An isoleucine on a helix, surrounded by methionines, phenylalanines and arginines, marked the site addressed here on a bacterial lipoprotein-releasing system ATP-binding protein. The binder was a nanobody of 119 residues. Every structure was computed, and every judgment of binding was inferred from those models rather than measured.

Target sequence: MGEVVLEARGLAKGYGAGAARVEALRGVDLTVRAGEFVAVLGPSGSGKSTLLNLLGLMDRPSGGEVLVAGRPAAGMSEDGRAALRNRHVGFVFQFDALMPEFTVLENVLMPGRIAAAGGAPMDGLEARARELLSVLGVEALAERFPPELSGGERQRAALARALLNKPGALLADEPTGNLDRPNAELVFSRLKELAGRYGVAIVMVTHNEDSVGYASRTVRLRDGRLAEERP

Starting nanobody: QVQLVESGGGLVQPGGSLRLSCAASGFLVGKKHMYWVRQAPGKGPEWLSHMGGDKSSKKYTDSVKGRFTISRDNAKNTLYLQMNSLKPDDTAVYYCVAVIDAAVMLLYWGQGTQVTVSS

A model of the two together, with the target as the first chain:
């Protein structure tokens, strides 16, 4: 059984005040291990994006706690949370956010160039970037600029970028939301392969039920609570 | 609101010097990873120099090491690049870059300042 990479303990989050208050999460427990690909499914408004943002340390819970790589995030400064996030977590969003001024390869390398400035060993950085692009089926596009790519190709390049610094966890927010079905299934297949090949813990929030056949397990979120969990 | 404003570029003869400034607002330069990046016409970006948040360490690419010095003034919230022994190959637009959150690739770039090294 793989090492625990992300953990939510009694995780709660509310927004607003008084009669306008919304409880987005109402006490969620979740443990995600290295090599797992967990799909978090649920309808709009169920708390999926809130859960992902809390696990990724992008927001603070109203109650409960998040642990990343065994380290509790409660009590950390914003700088400490950013450092923990930057070291351990990769993100992919519905919109790829590739920088159109740089080639695909330069986009993928950028997190590695940033980390090298902080003293991280970066031998073989380009070789790793090209390996990730190859696994994701877009290495031939390495020298192209993002506007020259399809949406599906850009999303796969964004996945390579998110994994360059070998994070223990990858958080994906509706990563196929703008893709047709064949391209969505390709992304799910590559996420499954990445989890297996690199041991990365993957949490994807999505409404797309086709993900069920690719995920290691499915967690269903309804009204801010886990409704079921299928190993 | 995060802003980065570069200044100090211009035309200079080979062997000359320039000091680039990057005035920042919306965050503290002493708290973030800060970079100088240049882009010559028709070339990809070259990440020249880095200064870390709470560390005094400075890093340089080989092409500028010994000639360029990165520094900061935390009281003025300003990053600097002292460029000495300039060569025609240093002609480029120079950008100040702040990494606000590398996990989500939240970077801010300045507008750039042109440096032209010509006889």
């Amino acid at each position: 059984m793989g090492e625990v990479v992300l953990e939510a303990r009694g995780l709660a989050k509310g927004y607003g005040a008084g009669a306008a208050r919304v409880e987005a999460l109402r006490g969620v427990d979740l443990t995600v291990r290295a090599g797992e690909f967990v799909a978090v499914l649920g309808p709009s408004g169920s708390g999926k994006s809130t859960l992902l943002n809390l696990l990724g340390l992008m927001d603070r819970p109203s109650g409960g706690e998040v642990l990343v790589a065994g380290r509790p995030a409660a009590g950390m400064s914003e700088d400490g949370r950013a450092a923990l996030r930057n070291r351990h977590v990769g993100f992919v969003f519905q919109f790829d956010a590739l920088m159109p001024e740089f080639t695909v390869l330069e986009n993928v390398l950028m997190p590695g160039r940033i980390a090298a400035a902080g003293g991280a060993p970066m031998d073989g950085l380009e070789a790793r970037a090209r390996e990730l692009l190859s696994v994701l089926g877009v290495e031939a596009l390495a020298e192209r600029f993002p506007p020259e790519l399809s949406g599906g190709e850009r999303q796969r390049a964004a996945l390579a970028r998110a994994l360059l610094n070998k994070p223990g966890a990858l958080l994906a927010d509706e990563p196929t939301g703008n893709l047709d079905r064949p391209n969505a299934e390709l992304v799910f297949s590559r996420l499954k392969e990445l989890a297996g090949r690199y041991g990365v813990a993957i949490v994807m929030v999505t409404h797309n039920e086709d993900s069920v056949g690719y995920a290691s397990r499915t967690v269903r979120l309804r009204d801010g609570r886990l409704a079921e969990e299928r190993p | 609101q995060v802003q980065l404003v570069e200044s100090g570029g211009g035309l200079v003869q080979p062997g000359g010097s320039l000091r680039l400034s990057c005035a920042a607002s919306g965050f503290l330069v002493g708290k973030k990873h800060m970079y100088w990046v240049r882009q010559a016409p028709g070339k990809g970006p070259e990440w020249l120099s880095h200064m870390g948040g709470d560390k005094s360490s400075k890093k340089y690419t080989d092409s500028v090491k010994g000639r360029f010095t990165i520094s900061r003034d935390n009281a003025k919230n300003t990053l600097y690049l002292q460029m000495n022994s300039l060569k025609p190959d240093d002609t480029a637009v120079y950008y100040c870059v702040a990494v606000i959150d590398a996990a989500v690739m939240l970077l801010y770039w300045g507008q750039g300042t042109q440096v032209t090294v010509s006889s």

Residues are numbered sequentially along each chain, not by an antibody convention. In the starting model, the binder's CDR3 loop lay across a largely nonpolar surface that included the target's Phe91, Met110, Pro111 and Ile114. Binder Asp101 formed a salt bridge with target Arg85, and the framework residues Pro45, Trp47 and Trp109 rested against target Phe102, Met110 and Arg113. Each candidate was made from the best design so far and compared with it.

The V99S candidate looked, in prediction, like a worse binder than the starting design. Binder Val99, in CDR3, had packed against target Ile114, whereas the serine variant could not be placed on the target with confidence. Serine is smaller and polar, and probably made a poor partner for the hydrocarbon side chain of isoleucine. Valine was retained.

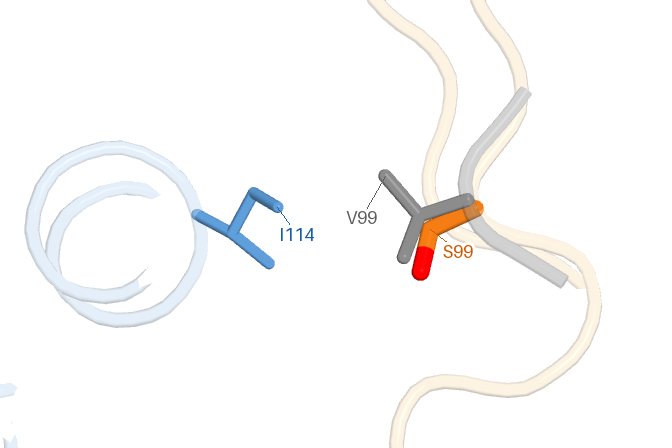
V99S laid onto the earlier design's pose beside target Ile114, with the old side chain in gray, the new one in orange and target residues in blue. Here and below, any dashes link polar atoms that lie close in one sampled model; the discussion ignores those that don't recur across predictions.

The L107K candidate, modelled with the target, was seemingly a much weaker binder. Leu107 of the binder's CDR3 had lain against target Met99 and Met110, and no reliable pose emerged with lysine. Burying a charge costs favorable interactions with water, a loss that two methionines could hardly have repaid.

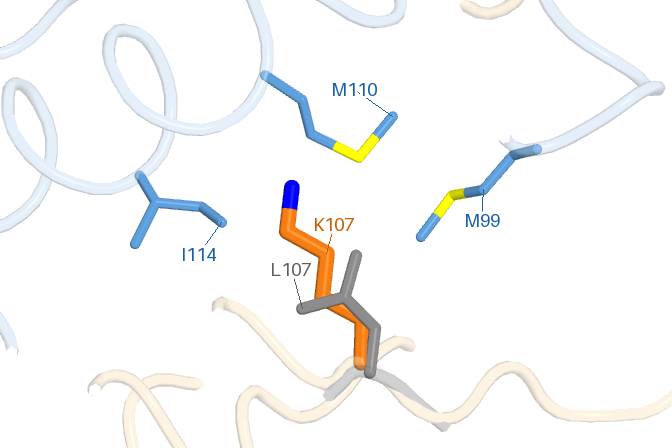
L107K laid onto the earlier design's pose, with target Met99, Met110 and Ile114.

With A103Y, predicted affinity fell sharply. Binder Ala103, also in CDR3, had fitted against target Arg85, Asn86 and Phe91 while its backbone hydrogen-bonded to Asn86. The tyrosine variant had no dependable pose. A backbone held so close to the target probably left too little room for an aromatic ring, and alanine stayed.

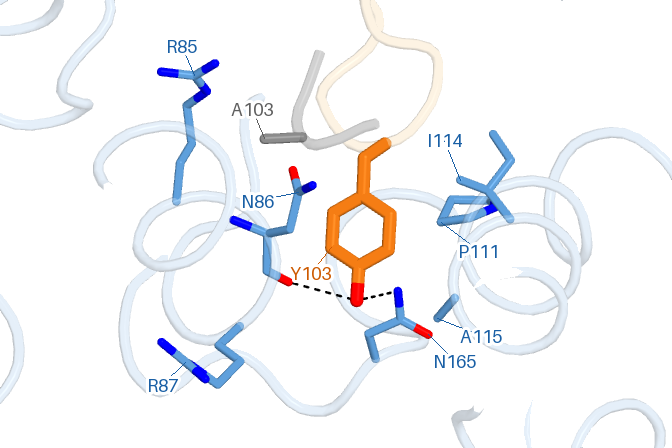
A103Y with nearby target residues, including Arg85, Asn86 and Ile114.

Carrying K32E, the nanobody was predicted to bind the target more readily. Neither the lysine nor the glutamate at this CDR1 position made steady contact with the target. Elsewhere, binder His50 lost its packing against target Ala117, and binder Leu107 lost touch with target Met110. The charge reversal may have altered longer-range electrostatics or the shape of the loop, but the contacts did not explain the gain. This candidate became the best design so far.

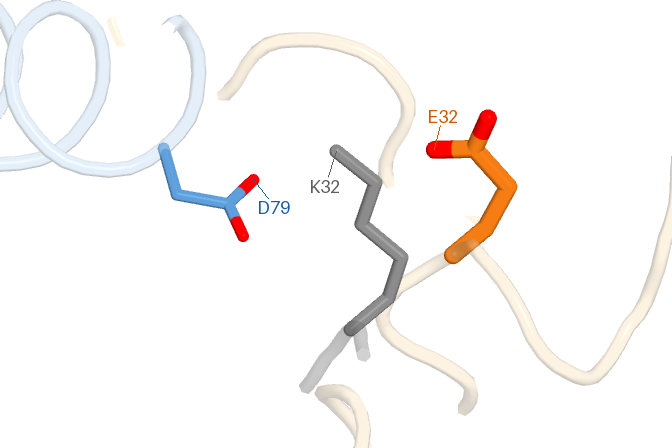
K32E shown with target Asp79.

The binder with M105Q was expected to underperform the best design so far by a wide margin. Its CDR3 Met105 had packed against target Met110, Pro111 and Arg161, and with glutamine the position of the nanobody became uncertain. The two side chains are similar in length, so the likely difficulty was the exchange of a nonpolar thioether for an amide that needs hydrogen-bonding partners.

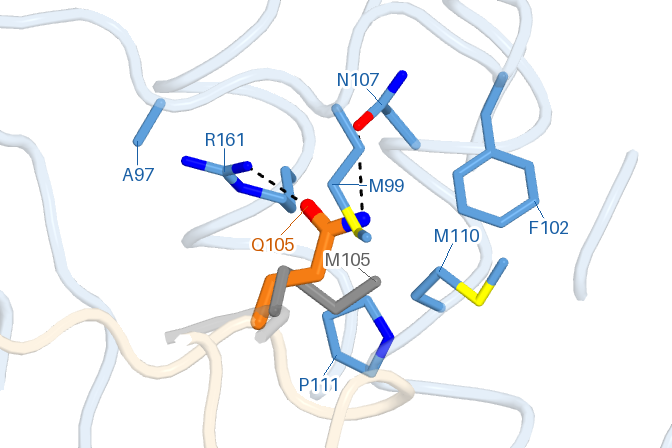
M105Q among target residues including Met99, Met110, Pro111 and Arg161.

Relative to the best design so far, A102L made the computed interaction stronger. Binder Ala102, in CDR3, had only grazed target Asn86. Leucine instead reached target Pro111 and Ile114, and binder Leu107 also gained contact with Ile114. The longer nonpolar side chain apparently covered hydrophobic surface that a methyl group had left unused. A102L was carried forward alongside K32E.

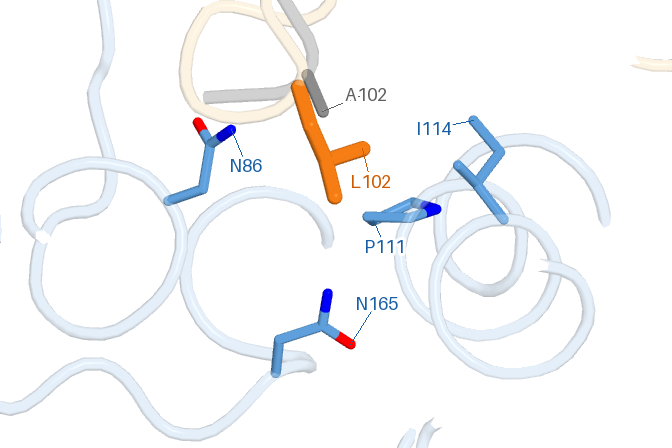
A102L with target Asn86, Pro111, Ile114 and Asn165.

The Y35D candidate looked like a far worse binder in the models. Tyr35, in the binder's CDR1, had rested on target Ile114 and Ala117, and the aspartate variant found no trustworthy pose. The substitution removed a broad ring and put a short, charged group opposite nonpolar residues, and either change could have been responsible.

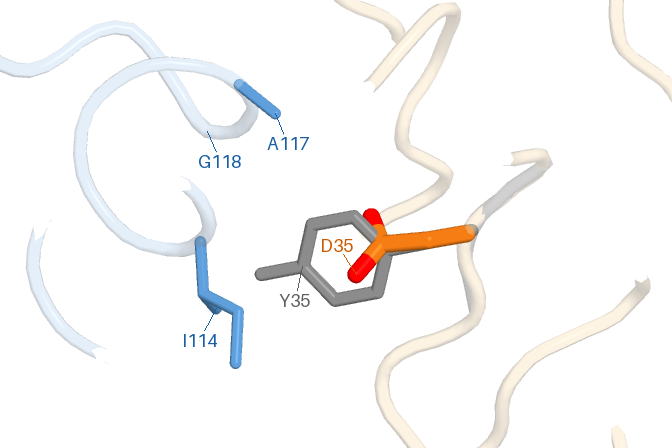
Y35D laid onto the earlier design's pose, with target Ile114, Ala117 and Gly118.

Modelled again, now on the K32E+A102L design, M105Q seemed a much weaker binder. This time the glutamine could be located, packing against target Arg161 and hydrogen-bonding to it. However, it lacked the methionine's contacts with target Met110 and Pro111. Binder Leu107 also parted from target Met99, and binder His50 from target Gly118. The new hydrogen bond was apparently poor compensation for the lost nonpolar packing, so methionine remained.

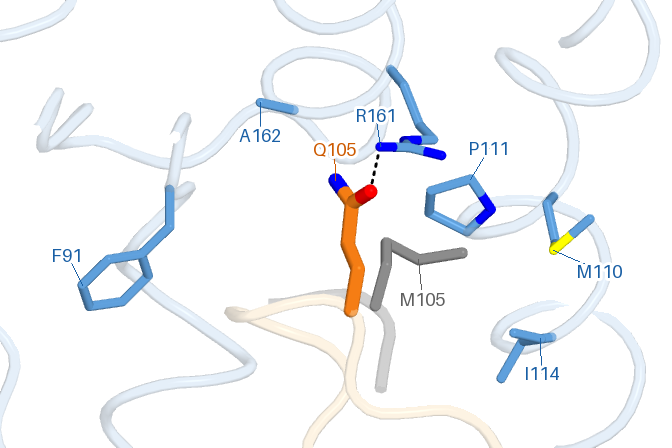
M105Q with target residues including Met110, Pro111, Ile114 and Arg161.

With A103W, affinity was predicted to drop steeply. Binder Ala103 had still been tucked against target Arg85 and Phe91, with its backbone bonded to Asn86, and tryptophan left the complex without a convincing arrangement. As with tyrosine, crowding was the simplest interpretation. A small residue at an interface does not always signal space to be filled.

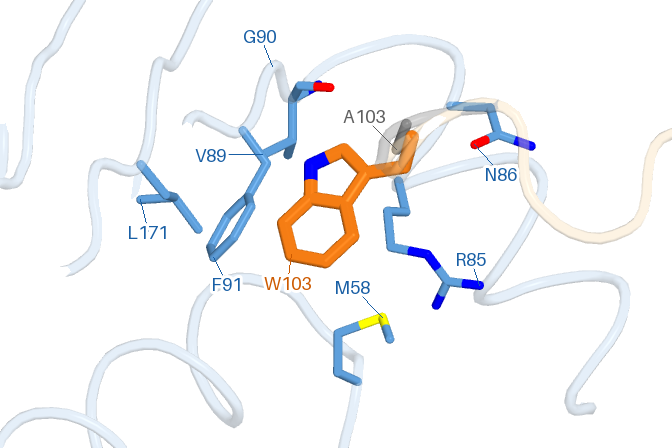
A103W with target residues including Met58, Arg85, Asn86 and Phe91.

Bearing M105K, the nanobody was expected to bind far less readily. Methionine's packing against target Met110, Pro111 and Arg161 gave way to an unsettled pose. Lysine is also long and flexible, but it would have brought a positive charge toward an arginine in otherwise nonpolar surroundings. Together with the glutamine results, this suggested that length alone was insufficient here.

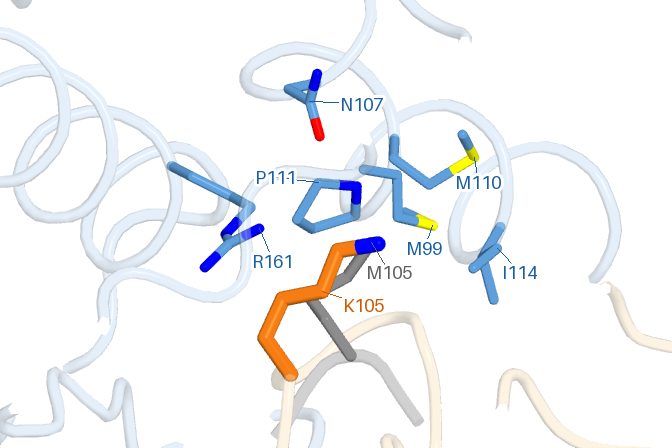
M105K amid target residues including Met110, Pro111, Ile114 and Arg161.

The binder with L107F fell far short of the best design so far in predicted binding. Its Leu107 had by then been lying against target Met99 and Ile114, and phenylalanine yielded no secure placement. Because both side chains are hydrophobic, shape or size was the probable problem: a rigid, flat ring may not fit where a branched aliphatic group does.

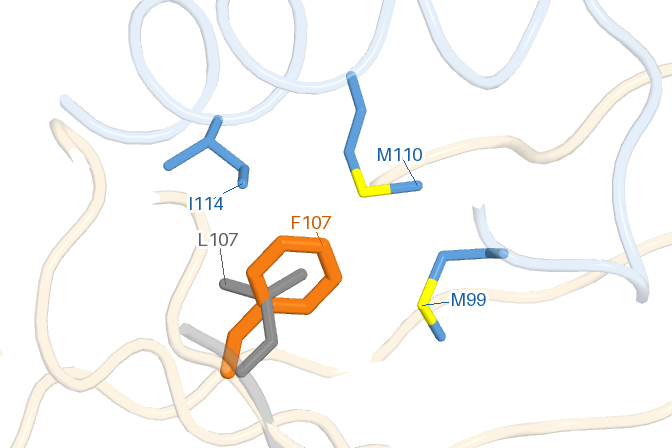
L107F with target Met99, Met110 and Ile114.

Y35L made the modelled interaction much weaker. Where the binder's tyrosine had packed against target Ile114 and Ala117, leucine only brushed Ala117. Binder His50 gained packing and a hydrogen bond with Ala117, the latter to its backbone, and binder Leu107 regained target Met110, while binder Lys59 lost target Gly118. Since nonpolar leucine fared badly, as aspartate had, the position probably depended on tyrosine's reach and broad ring. Tyrosine was kept.

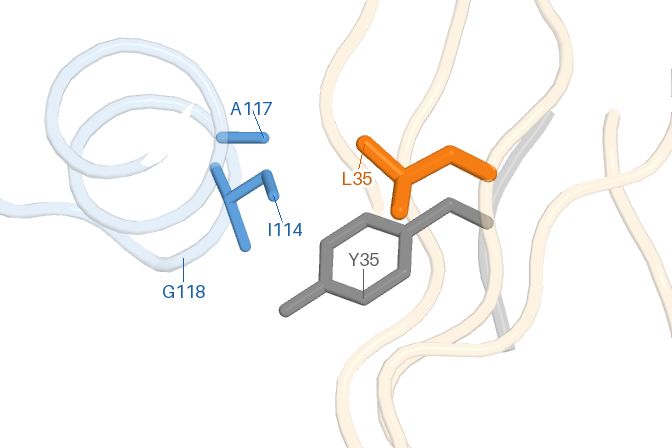
Y35L facing target Ile114, Ala117 and Gly118.

The V104L candidate looked like a better binder, according to the prediction. Both valine and leucine at this CDR3 position packed against target Met58, Phe91 and Phe93. With the partners unchanged, the contacts alone did not account for the improvement, although leucine's extra carbon may have filled this hydrophobic patch more completely. V104L joined K32E+A102L in the best design so far.

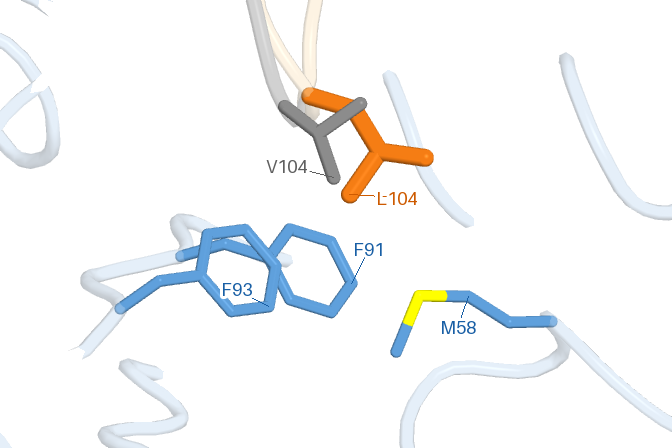
V104L with target Met58, Phe91 and Phe93.

The L107Y candidate, modelled in the complex, was seemingly a far weaker binder. Binder Leu107 had touched target Met99 and Ile114, whereas tyrosine touched Met110 and Ile114. Binder Met105 exchanged target Met110 and Pro111 for Phe93, and binder Leu104 exchanged Phe93 for Arg85. Binder Tyr35 gained a hydrogen bond to the backbone of target Ile114. The ring appeared to have displaced its CDR3 neighbors from their packing, consistent with the poor showing of phenylalanine, and leucine was retained.

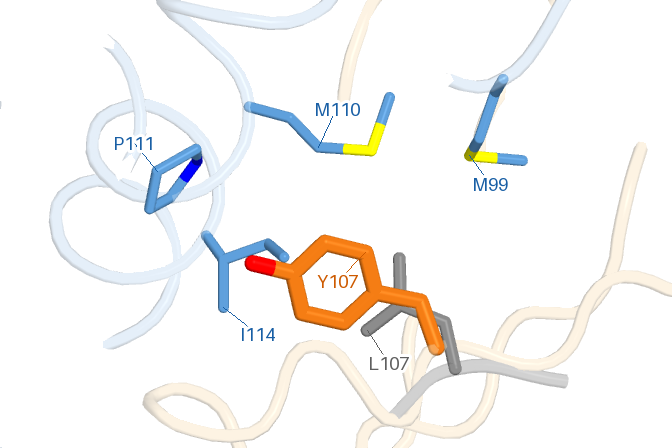
L107Y with target Met99, Met110, Pro111 and Ile114.

The best design overall was K32E+A102L+V104L. It was predicted to bind far better than the starting nanobody, and its interface was modelled with confidence.

Final nanobody: QVQLVESGGGLVQPGGSLRLSCAASGFLVGKEHMYWVRQAPGKGPEWLSHMGGDKSSKKYTDSVKGRFTISRDNAKNTLYLQMNSLKPDDTAVYYCVAVIDLALMLLYWGQGTQVTVSS

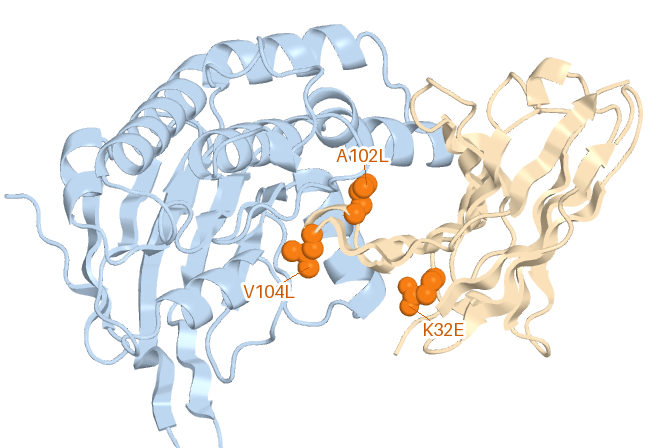
The final complex, with the target in pale blue, the binder in pale orange and the side chains of K32E+A102L+V104L as orange spheres.

The predictions favored a binder that covered this target with closely fitted nonpolar side chains. Binder Tyr35, Val99, Leu102 and Leu107 gathered around target Ile114, with an aromatic ring preferred at 35 and aliphatic groups at the others. Binder Leu104 suited the patch formed by target Met58, Phe91 and Phe93, while binder Met105 suited target Met110, Pro111 and Arg161. A small residue was favored at binder position 103, where the backbone bonded to target Asn86, and glutamate was preferred to lysine at 32 for reasons that remained unclear. The Asp101 salt bridge and the framework packing through Pro45, Trp47 and Trp109 persisted, but were never tested by substitution. The models argued against polar or charged replacements at binder positions 35, 99, 105 and 107, against giving up the ring at 35, and against introducing one at 103 or 107.